Interviewer: The target is the DUF7674 domain-containing protein from Gammaproteobacteria, and the binder is a nanobody.
Target sequence: MISGKEALNEILTLFPQLSEEVEEDEGLLHLQIGTFSHLAQSFIDSGNSGEFSKVCSLFVKLFPSADSDLENALNVSFLEHLDFIDGKCNKSWAYEAMPREMRKAWDEMEEYNAKIHGPR
Starting binder sequence: EVQLVESGGGLVQPGGSLRLSCAASGYTIRDYKVGWYRQAPGKGREFVAAIFRLGLIFYADSVKGRFTISRDNSKNTVYLQMNSLRAEDTAVYYCAASGGGGEFTDYWGQGTQVTVSS

The predicted pose of the binder on its target:
Amino acid sequence: MISGKEALNEILTLFPQLSEEVEEDEGLLHLQIGTFSHLAQSFIDSGNSGEFSKVCSLFVKLFPSADSDLENALNVSFLEHLDFIDGKCNKSWAYEAMPREMRKAWDEMEEYNAKIHGPR
Amino acid sequence: EVQLVESGGGLVQPGGSLRLSCAASGYTIRDYKVGWYRQAPGKGREFVAAIFRLGLIFYADSVKGRFTISRDNSKNTVYLQMNSLRAEDTAVYYCAASGGGGEFTDYWGQGTQVTVSS
Repeated sequence: MISGKEALNEILTLFPQLSEEVEEDEGLLHLQIGTFSHLAQSFIDSGNSGEFSKVCSLFVKLFPSADSDLENALNVSFLEHLDFIDGKCNKSWAYEAMPREMRKAWDEMEEYNAKIHGPR
Repeated sequence: EVQLVESGGGLVQPGGSLRLSCAASGYTIRDYKVGWYRQAPGKGREFVAAIFRLGLIFYADSVKGRFTISRDNSKNTVYLQMNSLRAEDTAVYYCAASGGGGEFTDYWGQGTQVTVSS
């Protein structure tokens, strides 16, 4: 399984601009993964399909082999933080660009949240 | 106590098939992501396949189309059907359970040897 520390090393290799913030949050996996989610959201919001594709490729590598701590953080601090709906309730290009397995994982998180907390 | 026990390994010729089983006790396998991992001699442990509690399935690219992961909740068991086996599939295969029951603890089986040889 992939640990939180191993995953952060891969994230920082691909996105070294996160290094300072991630290092400041050492030991706080959910905050560190939240920093990664904020970067991913910035690519979605700016239409940066190339960088978003790198995020997606890394996610599908990490998620299936994540240990319990990393899997939880990828669900609640990464997937749950991603917003693909614009102000007109339309799915963004980024939603359709996700690999099938990643899109299903996001849809399941959204469905679970709607069941527990109601629609967004 | 949570336990995972792998079985079904063995010696097989290239192109052959094996079915691995991961039997769980001490928890309900439906509540966990269960994955298969393998380790060849002198190499690191690599991901093979996983099935999530809601049925989402992932495969490593190297096994996609040849291996099938499945779950039988009535037997509390996860399977890995391995077809079209190749020499590079030779490894110790481990099952592991994670992300379930709200306890956030990972569990590993002992491993079962798969050898693909002429």
None of the binders discussed here has been made or tested; their structures and their effects on binding are all computed predictions. The first variant carries two mutations in the CDR3 loop, Gly99→Tyr and Asp106→Tyr. How does it fare?

Designer: It is predicted to bind far worse than the parent, which stays as it is. Counting residues straight along the chain, the parent's Gly99 makes a backbone hydrogen bond to the target's Ser68. The side chain of Asp106 hydrogen-bonds to Ser68 too, at both its backbone and its side chain, and touches the target's Met1 and Asp67. With both tyrosines in place, the prediction settles on no reliable placement. A likely reason is that two bulky rings fit poorly where a tiny residue and a compact, hydrogen-bonding acid sat. The pair was tried together, so the blame can't be divided.

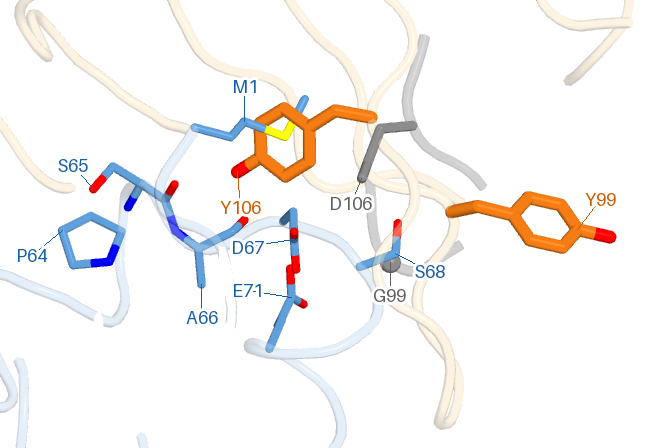
Close-up of Gly99→Tyr and Asp106→Tyr laid onto the parent's pose, with old side chains in gray, new ones in orange and target residues, including Asp67 and Ser68, in blue. Throughout, dashed lines are the polar contacts of just the one model drawn; the text goes by what most predictions agree on, which may be fewer bonds.

Interviewer: With the parent unchanged, the next variant moves to CDR2, with Leu56→Met and Phe58→Arg. What happens?

Designer: This one also comes out far behind in the prediction, so neither mutation is kept. In the parent, Leu56 rests against the target's Lys104 and Ala105, while Phe58 sits against Phe63, Pro64 and Glu101. The variant has no dependable pose to compare. Arginine could in principle pair with Glu101, but its charge probably suits the greasy Phe63 and Pro64 badly. What Met56 contributes is unclear.

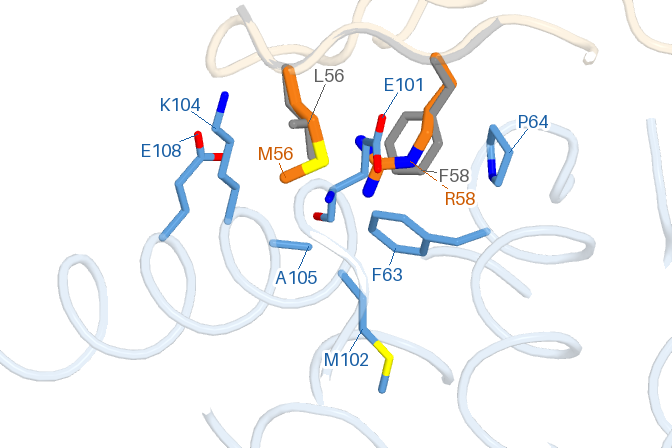
Close-up of Leu56→Met and Phe58→Arg laid onto the parent's pose, with the target's Phe63, Pro64, Glu101, Lys104 and Ala105 among the residues drawn.

Interviewer: Back in CDR3, a single mutation, Phe104→Asn, is made on that same parent. Better or worse?

Designer: Better: the variant is predicted to bind more strongly and becomes the new parent. Phe104 touches the target's Ser68 and Asn72; Asn104 keeps the contact with Ser68 and gives up the one with Asn72. Two polar neighbors offer little to a large aromatic ring, so my inference is that the phenylalanine's bulk isn't needed here.

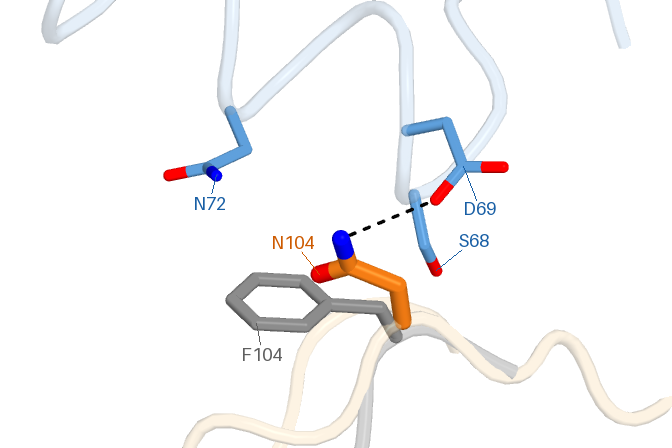
Close-up of Phe104→Asn, with the target's Ser68, Asp69 and Asn72 drawn.

Interviewer: Now with Asn104 in the parent, the variant combines Ile57→Met and Phe58→Tyr. That looks like a mild pair. Is it?

Designer: Not in the prediction, where it falls far behind the parent, and Asn104 alone carries on. Ile57 only grazes the target's Glu101, whereas Phe58 is in firm contact with Phe63, Pro64 and Glu101. The variant's position on the target can't be trusted. Tyrosine keeps the aromatic ring but adds a polar hydroxyl, which may be unwelcome beside Phe63 and Pro64. Since residue 57 changes as well, that remains a suspicion.

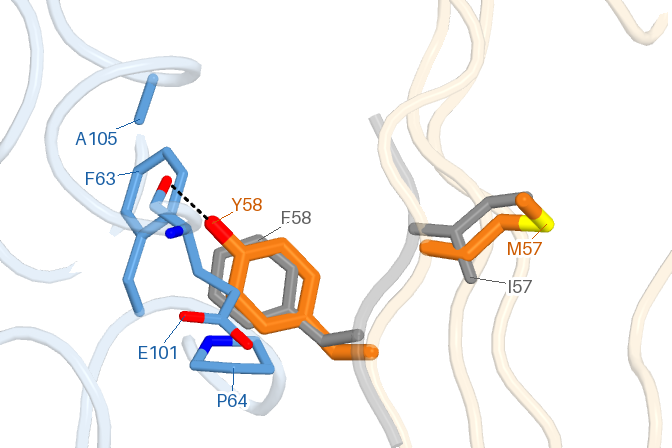
Close-up of Ile57→Met and Phe58→Tyr, with the target's Phe63, Pro64, Glu101 and Ala105 drawn.

Interviewer: The next variant touches both CDR2 phenylalanines, with Phe52→Tyr and Phe58→Glu. What does the prediction say?

Designer: It is predicted to bind far worse, and the parent stands. Phe52 lies against the target's Phe63, Pro64 and Glu71, next to the patch that Phe58 covers. No convincing placement emerges once both are changed. Glutamate swaps a greasy ring for a negative charge near the target's own Glu101, a plausible source of trouble. Whether Tyr52 does any harm can't be read from this pair.

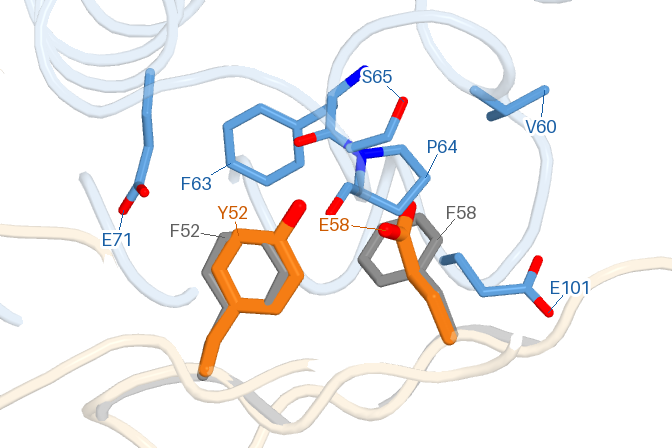
Close-up of Phe52→Tyr and Phe58→Glu laid onto the parent's pose, with the target's Phe63, Pro64, Glu71 and Glu101 among the residues drawn.

Interviewer: Suppose residue 58 stays greasy but loses its ring: Phe58→Met, together with Gly99→Asn. Does that work?

Designer: The variant comes out behind, though not as drastically as the others that lost, and the parent is kept. Met58 still touches Pro64 and Glu101 and reaches Val60, but it loses Phe63. Asn99 merely brushes Ser68, and the backbone hydrogen bond that Gly99 made there is gone. Elsewhere, Phe47 lets go of the target's Ser65. There are gains as well: the side chain of Tyr37 hydrogen-bonds to the backbone of Pro64, and Leu56 adds contact with Phe63 and a backbone hydrogen bond to Glu108. Those gains evidently don't make up the difference. Losing the aromatic match with Phe63 may matter, but so may the change at 99.

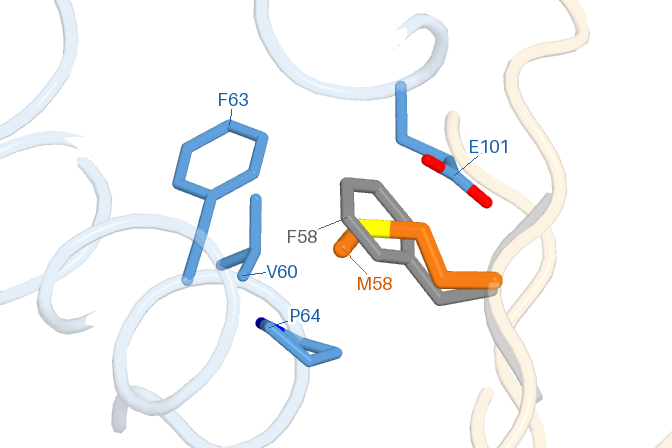
Close-up of Phe58→Met, with the target's Val60, Phe63, Pro64 and Glu101 drawn.

Interviewer: The following variant leaves those positions alone and pairs Ala50→Pro with Ile57→Leu, both in CDR2. How does it do?

Designer: It is predicted to bind far worse, so the parent is unchanged. In the parent, both residues are marginal: Ala50 just reaches the target's Pro64, and Ile57 just reaches Glu101. The variant yields no trustworthy pose. Contacts this slight don't explain so large a drop, and the two mutations can't be separated.

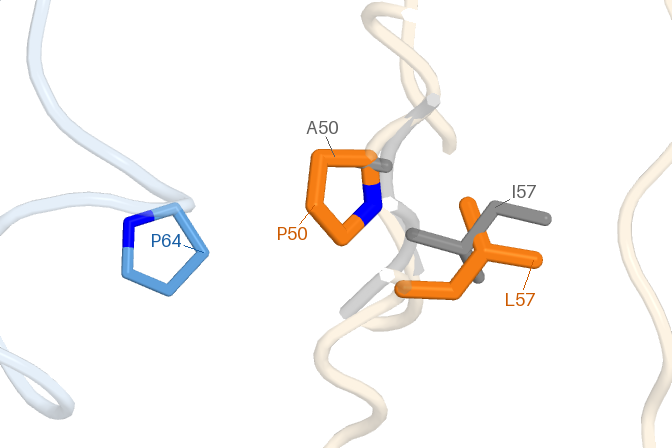
Close-up of Ala50→Pro and Ile57→Leu laid onto the parent's pose, with the target's Pro64 drawn.

Interviewer: Next come Leu56→Ile in CDR2 and Asn104→Arg in CDR3. Where does that variant land?

Designer: Far behind the parent, which again goes forward unaltered. Leu56 sits on the target's Lys104 and Ala105, and the binder's Asn104 touches Ser68. The computed complex for the variant is too uncertain to show what replaces those contacts. Isoleucine is as greasy as leucine, so a loss of hydrophobicity isn't the answer at 56. Arginine is much larger than asparagine and charged, which may be a poor fit at 104, but the pairing leaves that open.

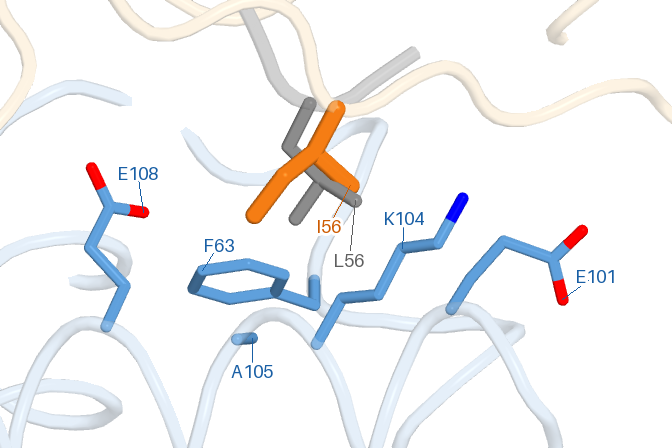
Close-up of Leu56→Ile, with the target's Phe63, Glu101, Lys104, Ala105 and Glu108 drawn.

Interviewer: The next variant stays within CDR3, with Ser98→Thr and Thr105→Lys. Does it help?

Designer: It does: the variant comes out ahead in the prediction, and both mutations join Asn104 in the new parent. Ser98 touches only the target's Ser68. Thr98 touches Met1, Asp67 and Ser68 and gains a hydrogen bond to Glu71. Residue 105 keeps its backbone hydrogen bond to Ser68 whether it is threonine or lysine. Threonine retains serine's hydroxyl and adds a little greasy bulk, which probably accounts for the wider contact. Still, the two arrive together, so Lys105 may deserve part of the credit.

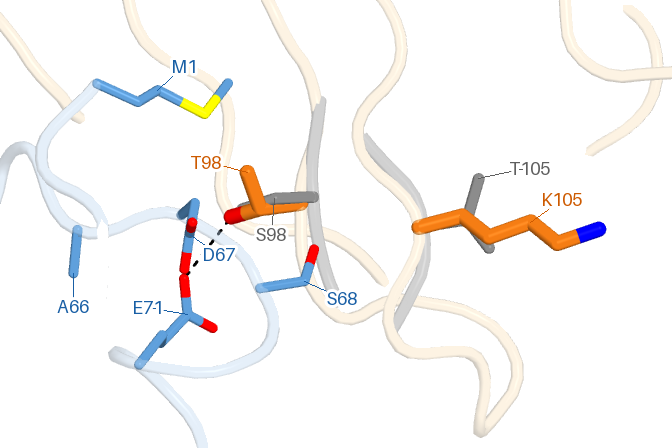
Close-up of Ser98→Thr and Thr105→Lys, with the target's Met1, Ala66, Asp67, Ser68 and Glu71 drawn.

Interviewer: On this updated parent, Leu56→Ile returns, this time alongside Gly99→Pro. What is the result?

Designer: The variant is predicted to bind far worse, and neither mutation is carried on. Leu56 now touches the target's Glu101, Lys104 and Ala105; Ile56 keeps the last two and trades Glu101 for Glu108. At 99, proline barely meets Ser68 and the backbone hydrogen bond disappears, as it does with asparagine there. The binder's Asn104 also loses its contact with Ser68. The missing hydrogen bond is a reasonable suspect, though Ile56 may share the blame.

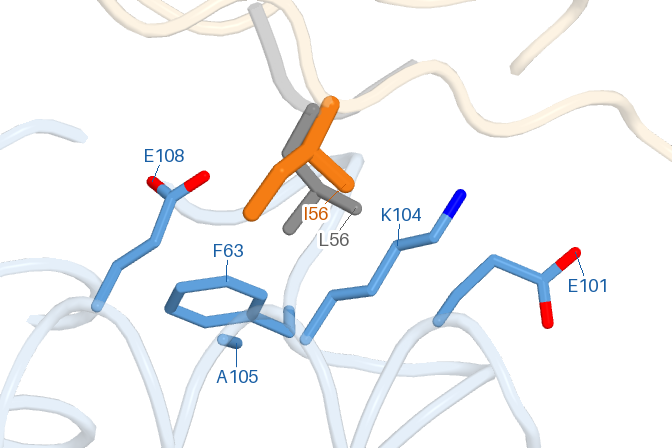
Close-up of Leu56→Ile, with the target's Phe63, Glu101, Lys104, Ala105 and Glu108 drawn.

Interviewer: Then a single mutation, Ile57→Thr. Residue 57 has only changed in company so far. What does it do alone?

Designer: Practically nothing: the variant comes out level with the parent, which is retained. Ile57 and Thr57 both make the same faint contact with the target's Glu101. With so little touching the target, swapping a greasy residue for a smaller, more polar one probably has little to disturb.

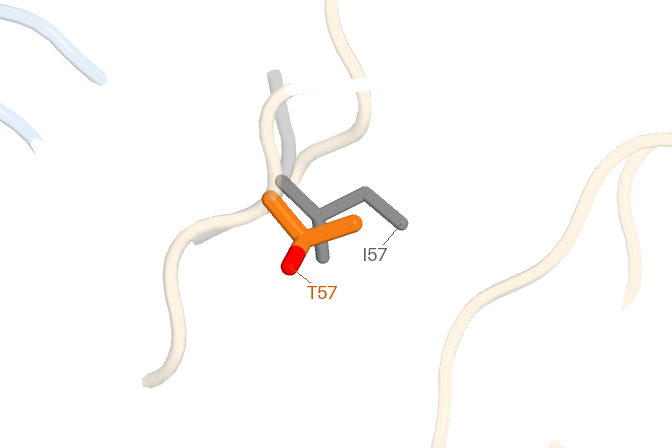
Close-up of Ile57→Thr, with no target residue close enough to be drawn.

Interviewer: Residue 56 also gets a test by itself, with Leu56→Gln. Does the parent's leucine matter?

Designer: It seems to matter a great deal, because this variant is predicted to bind far worse and the leucine stays. Leu56 rests on the target's Ala105 and on Lys104 and Glu101. The glutamine version has no pose worth interpreting. As nothing else changes, the drop belongs to this mutation, and the likely cause is a polar side chain replacing a greasy one.

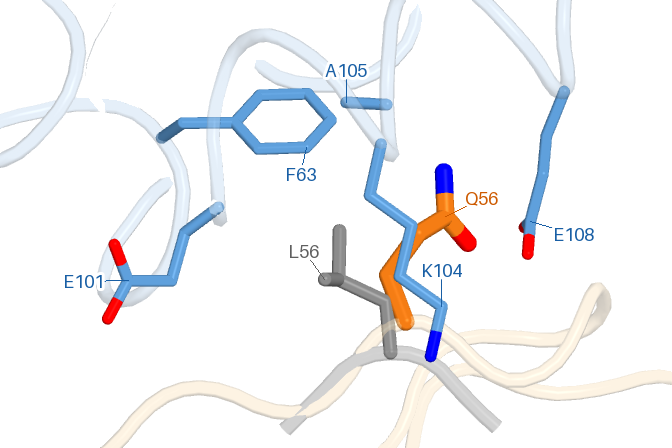
Close-up of Leu56→Gln, with the target's Phe63, Glu101, Lys104, Ala105 and Glu108 drawn.

Interviewer: The next variant has Gly55→Leu in CDR2 and Asn104→Asp in CDR3. What do the predictions make of it?

Designer: They place it far behind the parent, so both mutations are dropped. Gly55 has no lasting contact with the target. Asn104 touches Ser68 and Asp69 and hydrogen-bonds to Asp69. The variant's binding mode is left unresolved. Aspartate would bring a negative charge up to the target's Asp69, so repulsion is a fair guess, but a leucine in place of Gly55 could also be at fault.

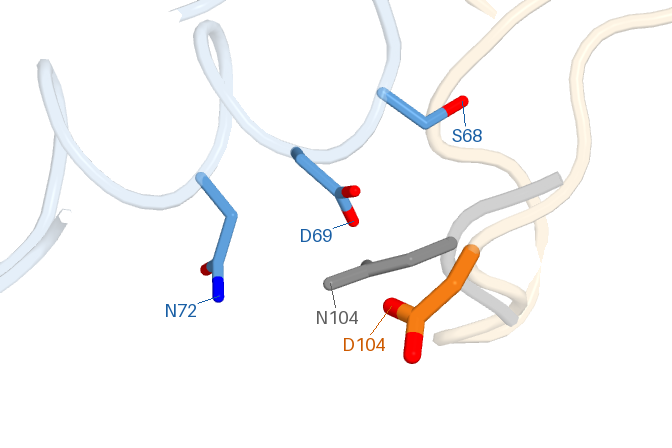
Close-up of Asn104→Asp, with the target's Ser68, Asp69 and Asn72 drawn.

Interviewer: Leu56→His and Ile57→Arg come next, side by side in CDR2. How does that variant compare?

Designer: It is predicted to bind far worse, and the parent holds. Leu56 has its firm contacts with the target's Glu101, Lys104 and Ala105, while Ile57 scarcely meets Glu101. No stable arrangement comes out for the variant. Histidine, like glutamine, is more polar than leucine, which makes it the easier suspect. Arg57 isn't cleared, though, since a harmless threonine there says little about a long, charged side chain.

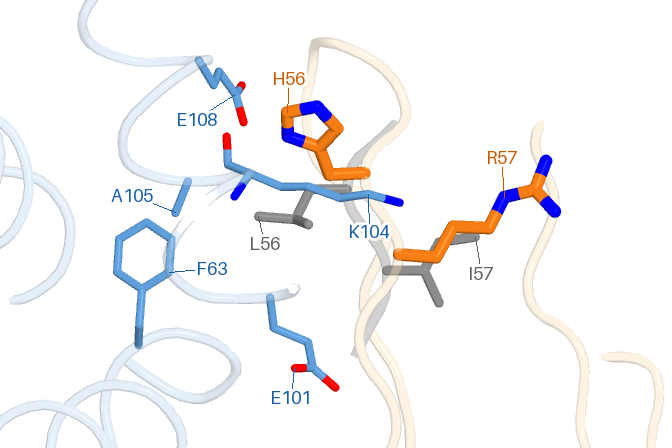
Close-up of Leu56→His and Ile57→Arg, with the target's Phe63, Glu101, Lys104, Ala105 and Glu108 drawn.

Interviewer: What about a larger aromatic at 58, with Phe58→Trp as the only mutation?

Designer: That variant falls far behind in the prediction, and phenylalanine remains. Oddly, Trp58 touches more of the target: it keeps Phe63, Pro64 and Glu101 and adds Phe59, Val60 and Met102. Meanwhile Phe47 loses Ser65 and Thr98 loses Ser68. One reading is that the larger ring is accommodated at the expense of contacts elsewhere. More contact at one position evidently doesn't guarantee a better prediction.

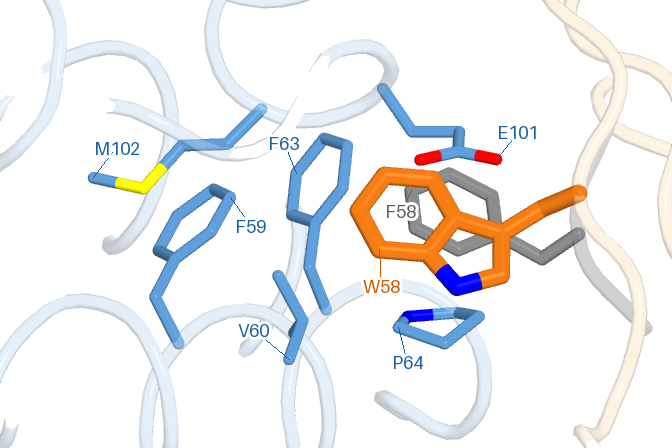
Close-up of Phe58→Trp, with the target's Phe59, Val60, Phe63, Pro64, Glu101 and Met102 drawn.

Interviewer: Now a variant with Ile29→Phe in CDR1 and Asn104→Gly in CDR3. The glycine gives up a side chain that was hydrogen-bonding. Is that costly?

Designer: Not overall: the variant is predicted to bind better than the parent, and both mutations are adopted. Gly104 only skims the target's Ser68 and Asp69, and the hydrogen bond to Asp69 is lost. Residue 29 has no steady contact with the target as either isoleucine or phenylalanine. The contacts therefore don't explain the gain, and it can't be assigned to one mutation. At most, the asparagine's hydrogen bond looks dispensable in this setting.

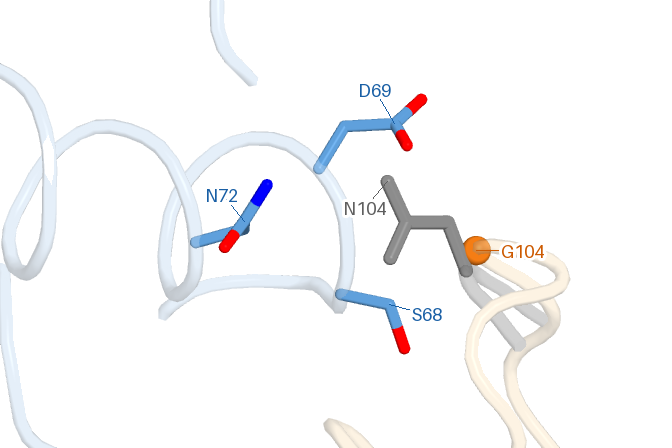
Close-up of Asn104→Gly, with the target's Ser68, Asp69 and Asn72 drawn.

Interviewer: So which design is the overall best, and how does it compare with the start?

Designer: It is this last variant, which carries Phe29, Thr98, Gly104 and Lys105, and it is predicted to bind far better than the starting nanobody.
Final binder sequence: EVQLVESGGGLVQPGGSLRLSCAASGYTFRDYKVGWYRQAPGKGREFVAAIFRLGLIFYADSVKGRFTISRDNSKNTVYLQMNSLRAEDTAVYYCAATGGGGEGKDYWGQGTQVTVSS

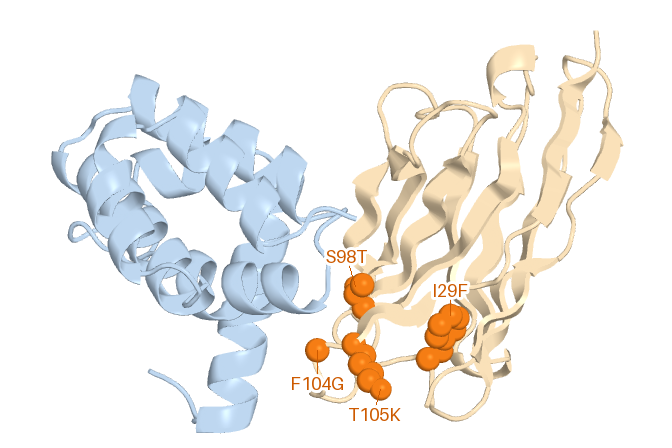
The whole final complex, with the target in pale blue, the binder in pale orange and the side chains that differ from the start as orange spheres.

Interviewer: What, then, does this target want from a binder?

Designer: The predictions favor a greasy CDR2 surface flanked by precise polar contacts. Residue 58 is the most thoroughly probed: phenylalanine fits against the target's Phe63, Pro64 and Glu101, and tryptophan alone is predicted to be far worse. Variants with methionine, tyrosine, arginine or glutamate there also lose, always with a second mutation present. At 56 the predictions favor leucine over glutamine, and the variants with isoleucine, methionine or histidine, all paired, give no reason to leave it. Phe52 supports the same patch, but its one replacement came with a second change at 58, so its own weight is unknown. Residue 57 tolerates threonine and offers little to gain.

In CDR3, the predictions favor keeping Gly99, whose backbone hydrogen-bonds to Ser68, and Asp106, whose side chain does too, although neither was tested alone. Threonine at 98 looks useful for reaching Met1, Asp67 and Glu71, with Lys105 as its inseparable partner in that gain. At 104, a small residue seems to suit: asparagine beats phenylalanine in the prediction, and glycine is in the best design. Arginine and aspartate both appear there in losing pairs, so they are best avoided, with some doubt.

Lys33 never changes. It forms a salt bridge with the target's Glu71 and hydrogen-bonds to the backbone of Pro64 and Ala66, so a positive charge there looks worth keeping. Tyr37, Phe47, Leu54 and Trp108 also touch the target and go untested. The broad caution is against putting polar or charged groups on the greasy CDR2 patch, and against assuming that a bigger side chain with more contacts will come out ahead in the prediction.